Q: The target is a cupin type-2 domain-containing protein from an Acidobacteriota bacterium: MDDWEVTVSYVDYPPGRVGTAHHHPGFVLAYVLEGSVVTKISGQGEEKTYATGQMFYEQPGATHEVSRNASQTQPARLLAMIFAKKGLPLTTQGPARGGV

The starting minibinder is: MSEEEKEKLIEKYRKMMIKSLKKVLKNLKRIEKNGLEKSPLKIYITLKELKELIKIIEDMIENLEKIKKFKEPYTYRYPIKNQ

Folding the sequences together gives this model.
């Protein structure tokens, strides 16, 4: 397969931030640059907290069910590396249907 | 925002992205050196995939260091040529 693309973006979590559920057709590797985040990814076990210097993975088609800053007082920042076939949406709101 | 201000902001984020990717690269290389089986990533990726990720990130860093026209301050897109 020859038309893959990596999109690298910063994702900022102000203190107390709670995100909404979403999913990716491709997969995501995320690196915590600052602070800590709480995540829950469908099919990947229970809710987990990731601190600065840690990475987590989102399987293709998985739903990022919980996405929040672990702190009420400190900001958090991720570097998200989204791997997707060119032309597909990077992020789709809501839970995945038919997943992989 | 003036043209000069846009150029300074873009350059600031290009440099930030390079530094951030270097942190990721260092972490992935440490995992490779210490053994993937000792990392939580072993559940999600194979050793072959880890080596491919390392190469992709190295290529992205090289590209960012060469380009003079980084178009967006918060997002970097890189086409993968080998699969």
């Amino acid at each position: 397969m020859d038309d893959w693309e990596v999109t690298v973006s910063y994702v900022d979590y102000p203190p107390g931030r709670v995100g909404t559920a979403h999913h990716h057709p491709g997969f995501v590797l995320a690196y915590v640059l600052e602070g800590s985040v709480v995540t829950k990814i469908s099919g990947q076990g229970e809710e987990k907290t990731y601190a600065t210097g840690q990475m987590f993975y989102e399987q293709p088609g998985a739903t990022h069910e919980v996405s929040r800053n672990a702190s009420q007082t400190q900001p958090a920042r991720l570097l998200a590396m989204i791997f997707a076939k060119k032309g597909l949406p990077l992020t789709t709101q809501g839970p995945a249907r038919g997943g992989v | 925002m003036s043209e000069e201000e846009k150029e300074k902001l873009i350059e600031k984020y290009r440099k930030m992205m390079i530094k951030s990717l270097k942190k990721v690269l260092k972490n992935l290389k440490r995992i490779e050196k210490n053994g993937l089986e000792k990392s939580p990533l072993k559940i999600y990726i194979t050793l072959k995939e880890l080596k491919e990720l390392i190469k992709i990130i190295e290529d992205m860093i090289e590209n960012l260091e060469k380009i003079k026209k980084f178009k967006e301050p918060y997002t970097y897109r890189y086409p993968i040529k080998n699969q």

A: Every structure and outcome here is a computed prediction, not a measurement.

Q: Does p.Ile57Phe/p.Phe70Arg reduce the binder's affinity for the target?

A: No, predicted affinity rises, making this design the incumbent. In the binder's third helix, Ile57 only grazes target Met81, whereas Phe57 packs against both Leu29 and Met81. Loop position 70 makes no lasting contact either way. The larger ring plausibly fills a hydrophobic gap, though neither substitution is isolated.

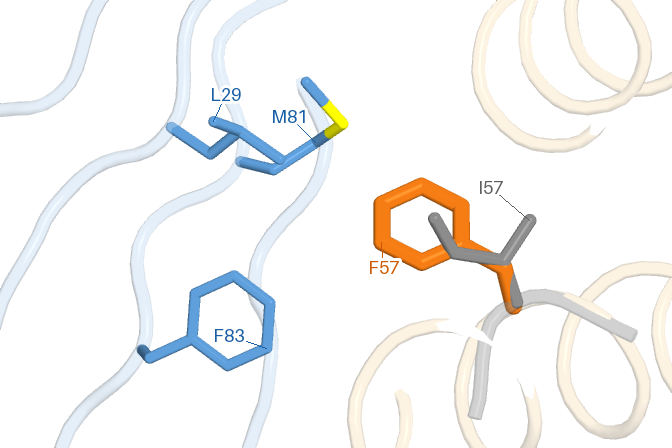
Position 57 in p.Ile57Phe, old side chain gray and new orange, with target Leu29, Met81 and Phe83 in blue. Here and below, any dashes link polar atoms that lie close in one sampled model; a bond that most other predictions lack is treated as absent in the text.

Q: Consider p.Tyr13Val/p.Pro79Tyr. Does it raise, lower or preserve binding?

A: It sharply lowers predicted binding. The incumbent's Tyr13, in the first helix, rests against target Tyr10, while its strand residue Pro79 brushes target Trp4, Glu5 and Lys86. Valine may offer too little surface, but no reliable complex emerges to check.

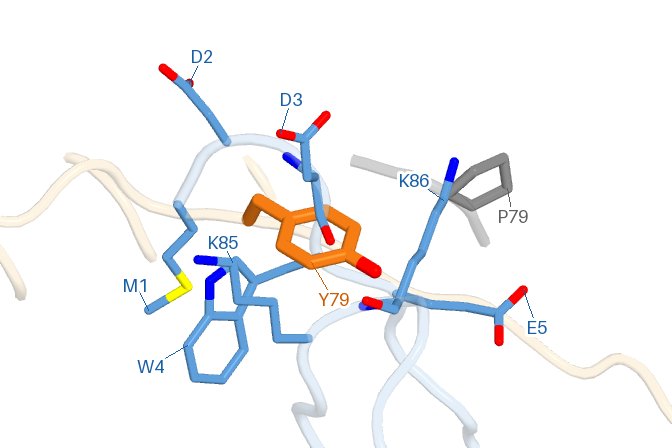
The p.Pro79Tyr substitution, overlaid on the incumbent's pose near target Trp4, Glu5 and Lys86.

Q: How would you characterise the impact of p.Ile31Glu/p.Arg77Ala on the bound state?

A: The modelled complex is strongly destabilised, its arrangement uncertain. Binder Ile31, in the first helix, skims target Met55, and strand residue Arg77 lies against target Glu5 and Thr7. Alanine gives up reach and a positive charge beside an acid, which may matter.

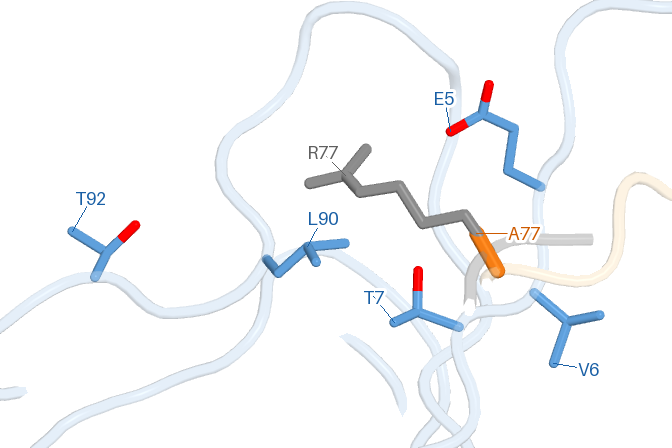
The p.Arg77Ala substitution beside target Glu5 and Thr7.

Q: Does p.Phe57Leu/p.Ile80Arg reduce affinity?

A: Yes, predicted affinity plummets, and the binder has no dependable placement. Leucine removes the ring against target Leu29 and Met81. Binder loop residue Ile80 hydrogen-bonds backbone to backbone with target Trp4 and packs against Trp4, Val6 and Phe83, nonpolar company that probably suits arginine poorly.

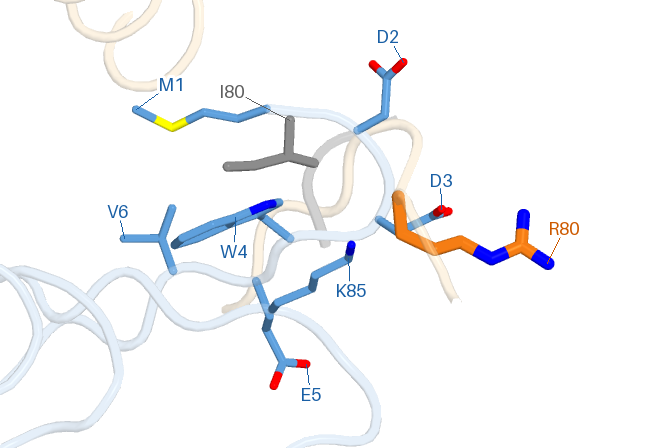
The p.Ile80Arg substitution, overlaid on the incumbent's pose near target Trp4 and Val6.

Q: What does p.Met16Val/p.Arg77Asn do to binding?

A: Predicted binding falls steeply, without a clear docking position. Binder Met16, in the first helix, packs against target Tyr10 and hydrogen-bonds to it through its own backbone. Valine is shorter and less suited to helices, while asparagine lacks arginine's length and charge; either could be responsible.

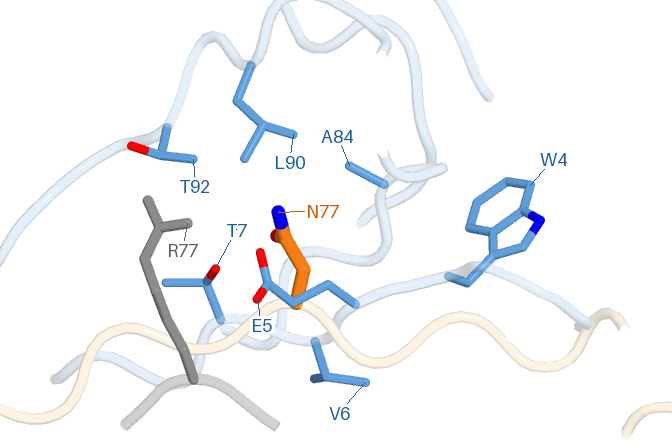
The p.Arg77Asn substitution, overlaid on the incumbent's pose near target Glu5 and Thr7.

Q: How does the bound state respond to p.Tyr13Phe/p.Pro79Glu?

A: It is greatly destabilised in the prediction, with no trustworthy geometry. Phenylalanine keeps the ring that meets target Tyr10, dropping only the hydroxyl. Glutamate replaces a rigid proline and might repel target Glu5, but their separate effects are unknown.

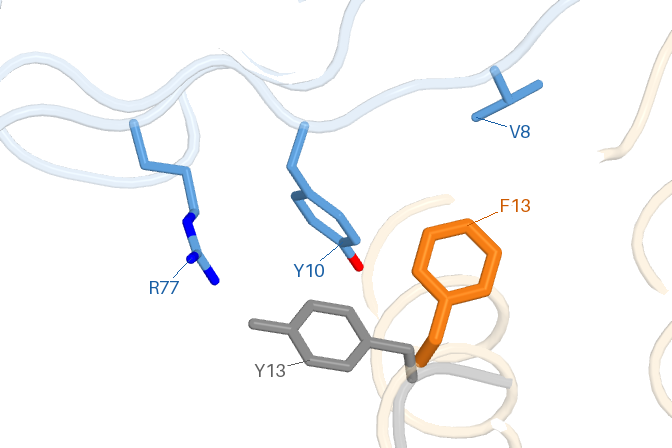
The p.Tyr13Phe substitution, overlaid on the incumbent's pose near target Val8 and Tyr10.

Q: Does p.Tyr44Leu/p.Tyr76Phe weaken binding?

A: Yes, predicted binding is far weaker, and the complex is unresolved. The binder's Tyr44, in the second helix, lies against target Gln44, Tyr57 and Gln59, a partly polar patch that may prefer tyrosine to leucine. Binder Tyr76 packs on target Val8 and pairs with its backbone, which phenylalanine could in principle also do.

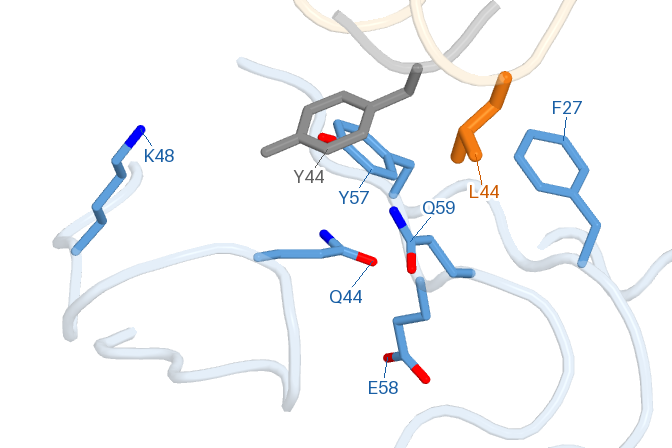
The p.Tyr44Leu substitution among target Gln44, Tyr57 and Gln59.

Q: Consider p.Met16Phe/p.Ile80Val. Is binding raised, lowered or preserved?

A: Lowered considerably, in a prediction that cannot place the binder securely. Both residues stay hydrophobic, so shape may matter: phenylalanine is stiffer than methionine beside target Tyr10, and valine offers less than isoleucine to target Trp4, Val6 and Phe83.

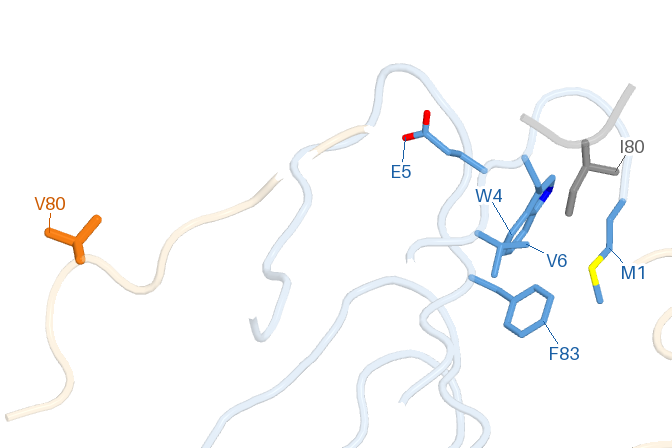
The p.Ile80Val substitution, overlaid on the incumbent's pose near target Trp4, Val6 and Phe83.

Q: What is the impact of p.Val24Tyr/p.Ile56Val on the bound state?

A: The computed complex is severely destabilised and ill-defined. Binder Val24, in the first helix, sits against target Tyr31 and Met81, where tyrosine may be too bulky. Ile56, in the third, makes only glancing contact with target Val6 and Phe83.

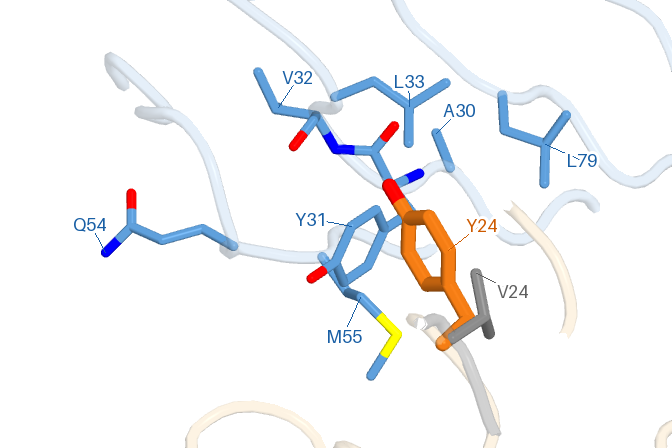
The p.Val24Tyr substitution, overlaid on the incumbent's pose near target Tyr31 and Met55.

Q: Does p.Asn27Leu/p.Tyr76Phe cost affinity?

A: Yes, a great deal of predicted affinity, and no convincing pose remains. The incumbent's Asn27, in the first helix, touches target Tyr31 and Met55 and hydrogen-bonds to the Gly53 backbone. Leucine's side chain cannot make that bond, though the hydroxyl lost at binder position 76 could also matter.

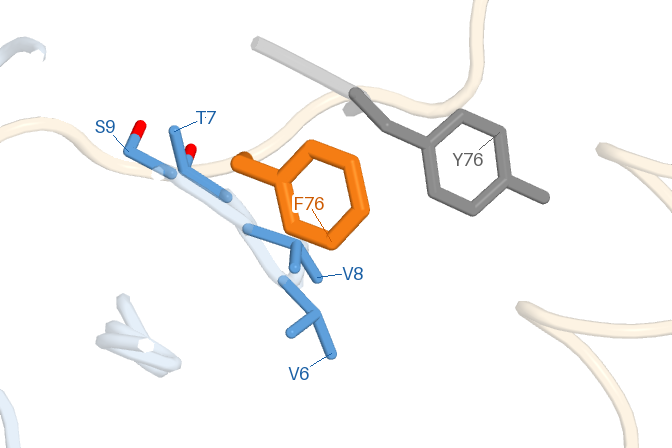
The p.Tyr76Phe substitution, overlaid on the incumbent's pose near target Val8.

Q: Where does p.Val24Lys/p.Leu28Ile take binding?

A: Far down, by prediction, with the binder's position in doubt. Lysine brings length and charge to the nonpolar contact with target Tyr31 and Met81. Isoleucine moves the branch point of binder Leu28, possibly disturbing its fit against target Met55.

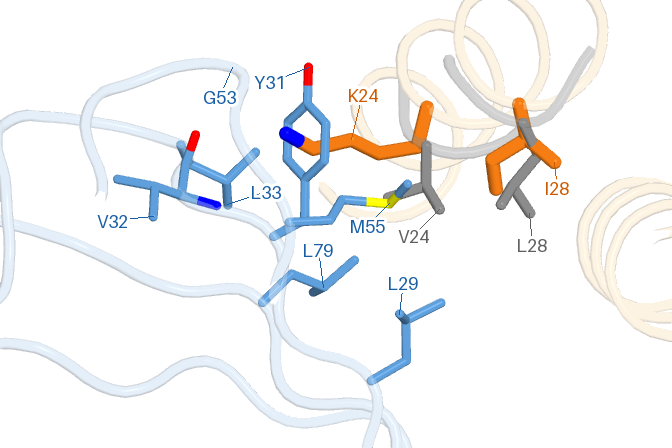
The p.Val24Lys/p.Leu28Ile pair, overlaid on the incumbent's pose near target Tyr31 and Met55.

Q: How would you characterise the bound state with p.Tyr13Arg/p.Arg77Trp?

A: Heavily destabilised in the prediction, with no settled arrangement. Arginine removes the aromatic partner of target Tyr10, and tryptophan puts a bulky, neutral ring by target Glu5 and Thr7. Both sites may need their original chemistry.

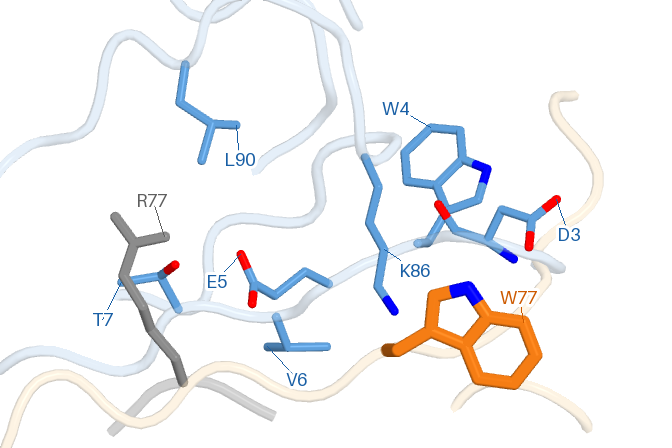
The p.Arg77Trp substitution, overlaid on the incumbent's pose near target Glu5 and Thr7.

Q: Does p.Tyr76Phe/p.Pro79Ala reduce affinity?

A: Yes, predicted affinity drops sharply, leaving no credible complex. The old contacts hardly explain it: phenylalanine could still pair with target Val8, and binder Pro79 touches little. The hydroxyl or proline's rigidity might support the binder's own fold.

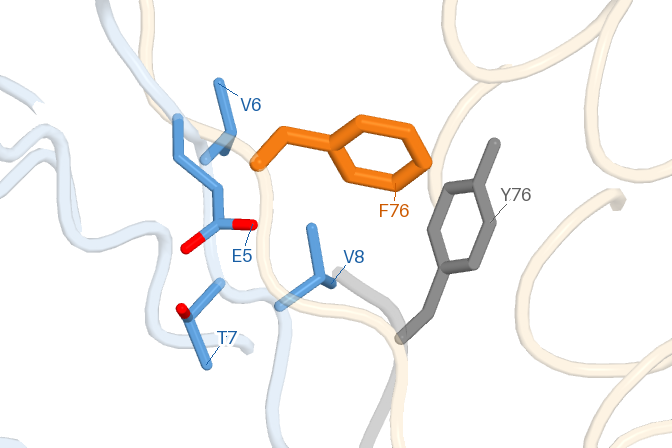
The p.Tyr76Phe substitution, overlaid on the incumbent's pose along target Val6, Thr7 and Val8.

Q: Consider p.Pro40Glu/p.Lys42Gly. Does it raise, lower or preserve binding?

A: It greatly raises predicted binding, and this design becomes the incumbent. Neither original residue, both in the binder's second helix, holds a steady target contact. Glu40 now forms a salt bridge with target Lys48, and hydrogen-bonds to and packs against Tyr50. Gly42 stays out of contact, while binder Phe57 also reaches target Phe83. The new polar contacts are the likeliest explanation, although glycine may contribute indirectly.

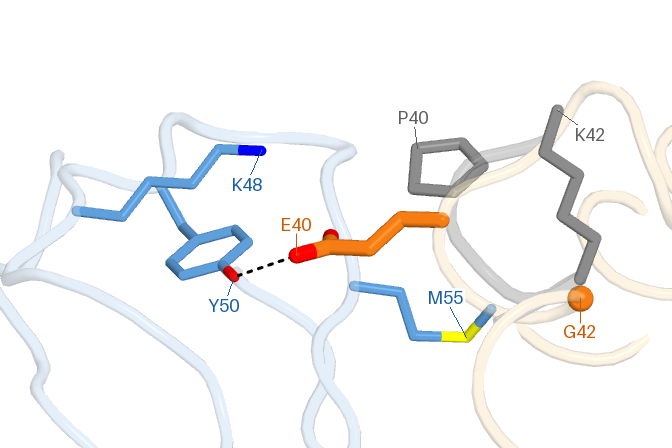
The p.Pro40Glu/p.Lys42Gly pair with target Lys48, Tyr50 and Met55.

Q: How does p.Val24Met/p.Arg77Leu affect the bound state?

A: It is predicted to be much less stable than the new incumbent's. Met24 keeps target Tyr31 and Met81 and adds Leu29 and Leu79, but binder Leu21 loses target Val8. Leu77 gives up target Glu5 and Thr7, merely brushing Val8 and Tyr10. That loss may outweigh the added packing, or methionine may crowd the helix.

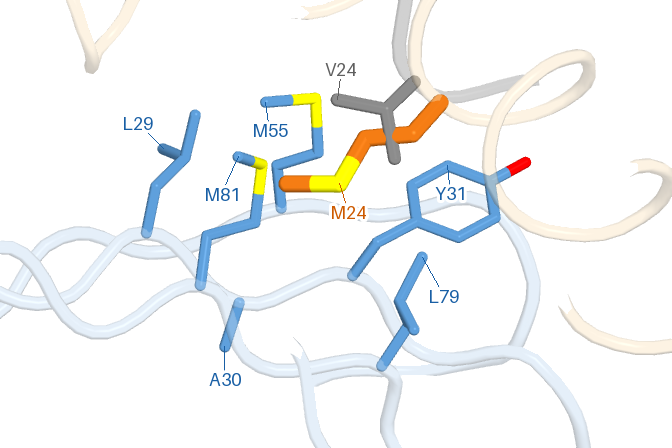
The p.Val24Met substitution among target Leu29, Tyr31, Leu79 and Met81.

Q: Does p.Tyr74Ala/p.Arg77Tyr reduce affinity?

A: Yes, predicted affinity is far lower, and the docking is unreliable. Alanine removes a binder loop ring that lightly touches target Val8, Ser9 and Tyr10. Tyrosine, like the other replacements for Arg77, lacks a positive charge beside target Glu5, a plausible common cause.

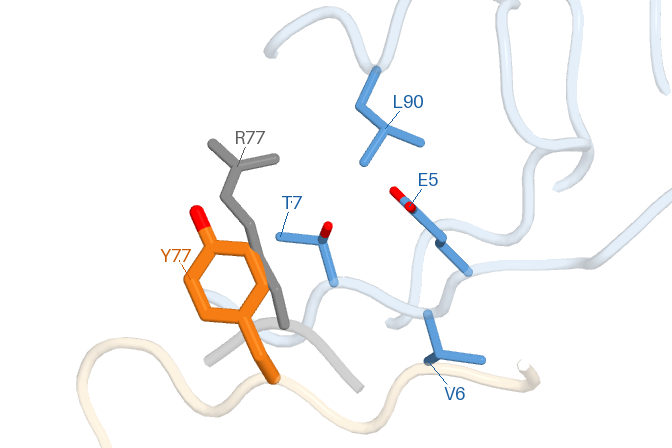
The p.Arg77Tyr substitution beside target Glu5 and Thr7.

Q: Which design is best overall?

A: The one carrying p.Pro40Glu/p.Lys42Gly/p.Ile57Phe/p.Phe70Arg, with a confidently modelled interface and far better predicted binding than the start: MSEEEKEKLIEKYRKMMIKSLKKVLKNLKRIEKNGLEKSELGIYITLKELKELIKIFEDMIENLEKIKKRKEPYTYRYPIKNQ

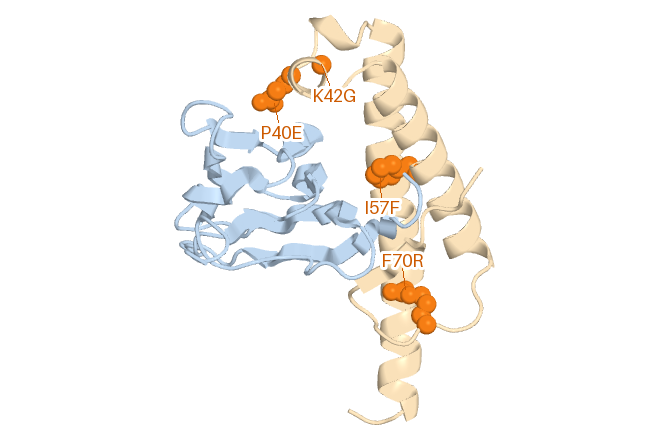
The final complex, target pale blue and binder pale orange, with side chains that differ from the start as orange spheres.

Q: What does this target want from a binder?

A: The predictions favor a strand paired with the target's own: binder Tyr76, Tyr78 and Ile80 make backbone bonds to target Val8, Val6 and Trp4, with a long, positive Arg77 beside Glu5. Binder Tyr13, Met16, Met17 and Ser20 surround target Tyr10. The target's hydrophobic face suits a compact Val24 against Tyr31 and Met81, and an aromatic Phe57 against Leu29, Met81 and Phe83. Alongside, they favor an acidic Glu40 by target Lys48 and Tyr50, and Tyr44 against target Tyr57.

They disfavor replacing binder Tyr13, Met16, Tyr76, Arg77, Pro79 or Ile80, or enlarging Val24, though substitutions always come in pairs, so individual blame is uncertain. Both predicted gains come from changing positions that touch the target little or not at all, while keeping the established contact residues.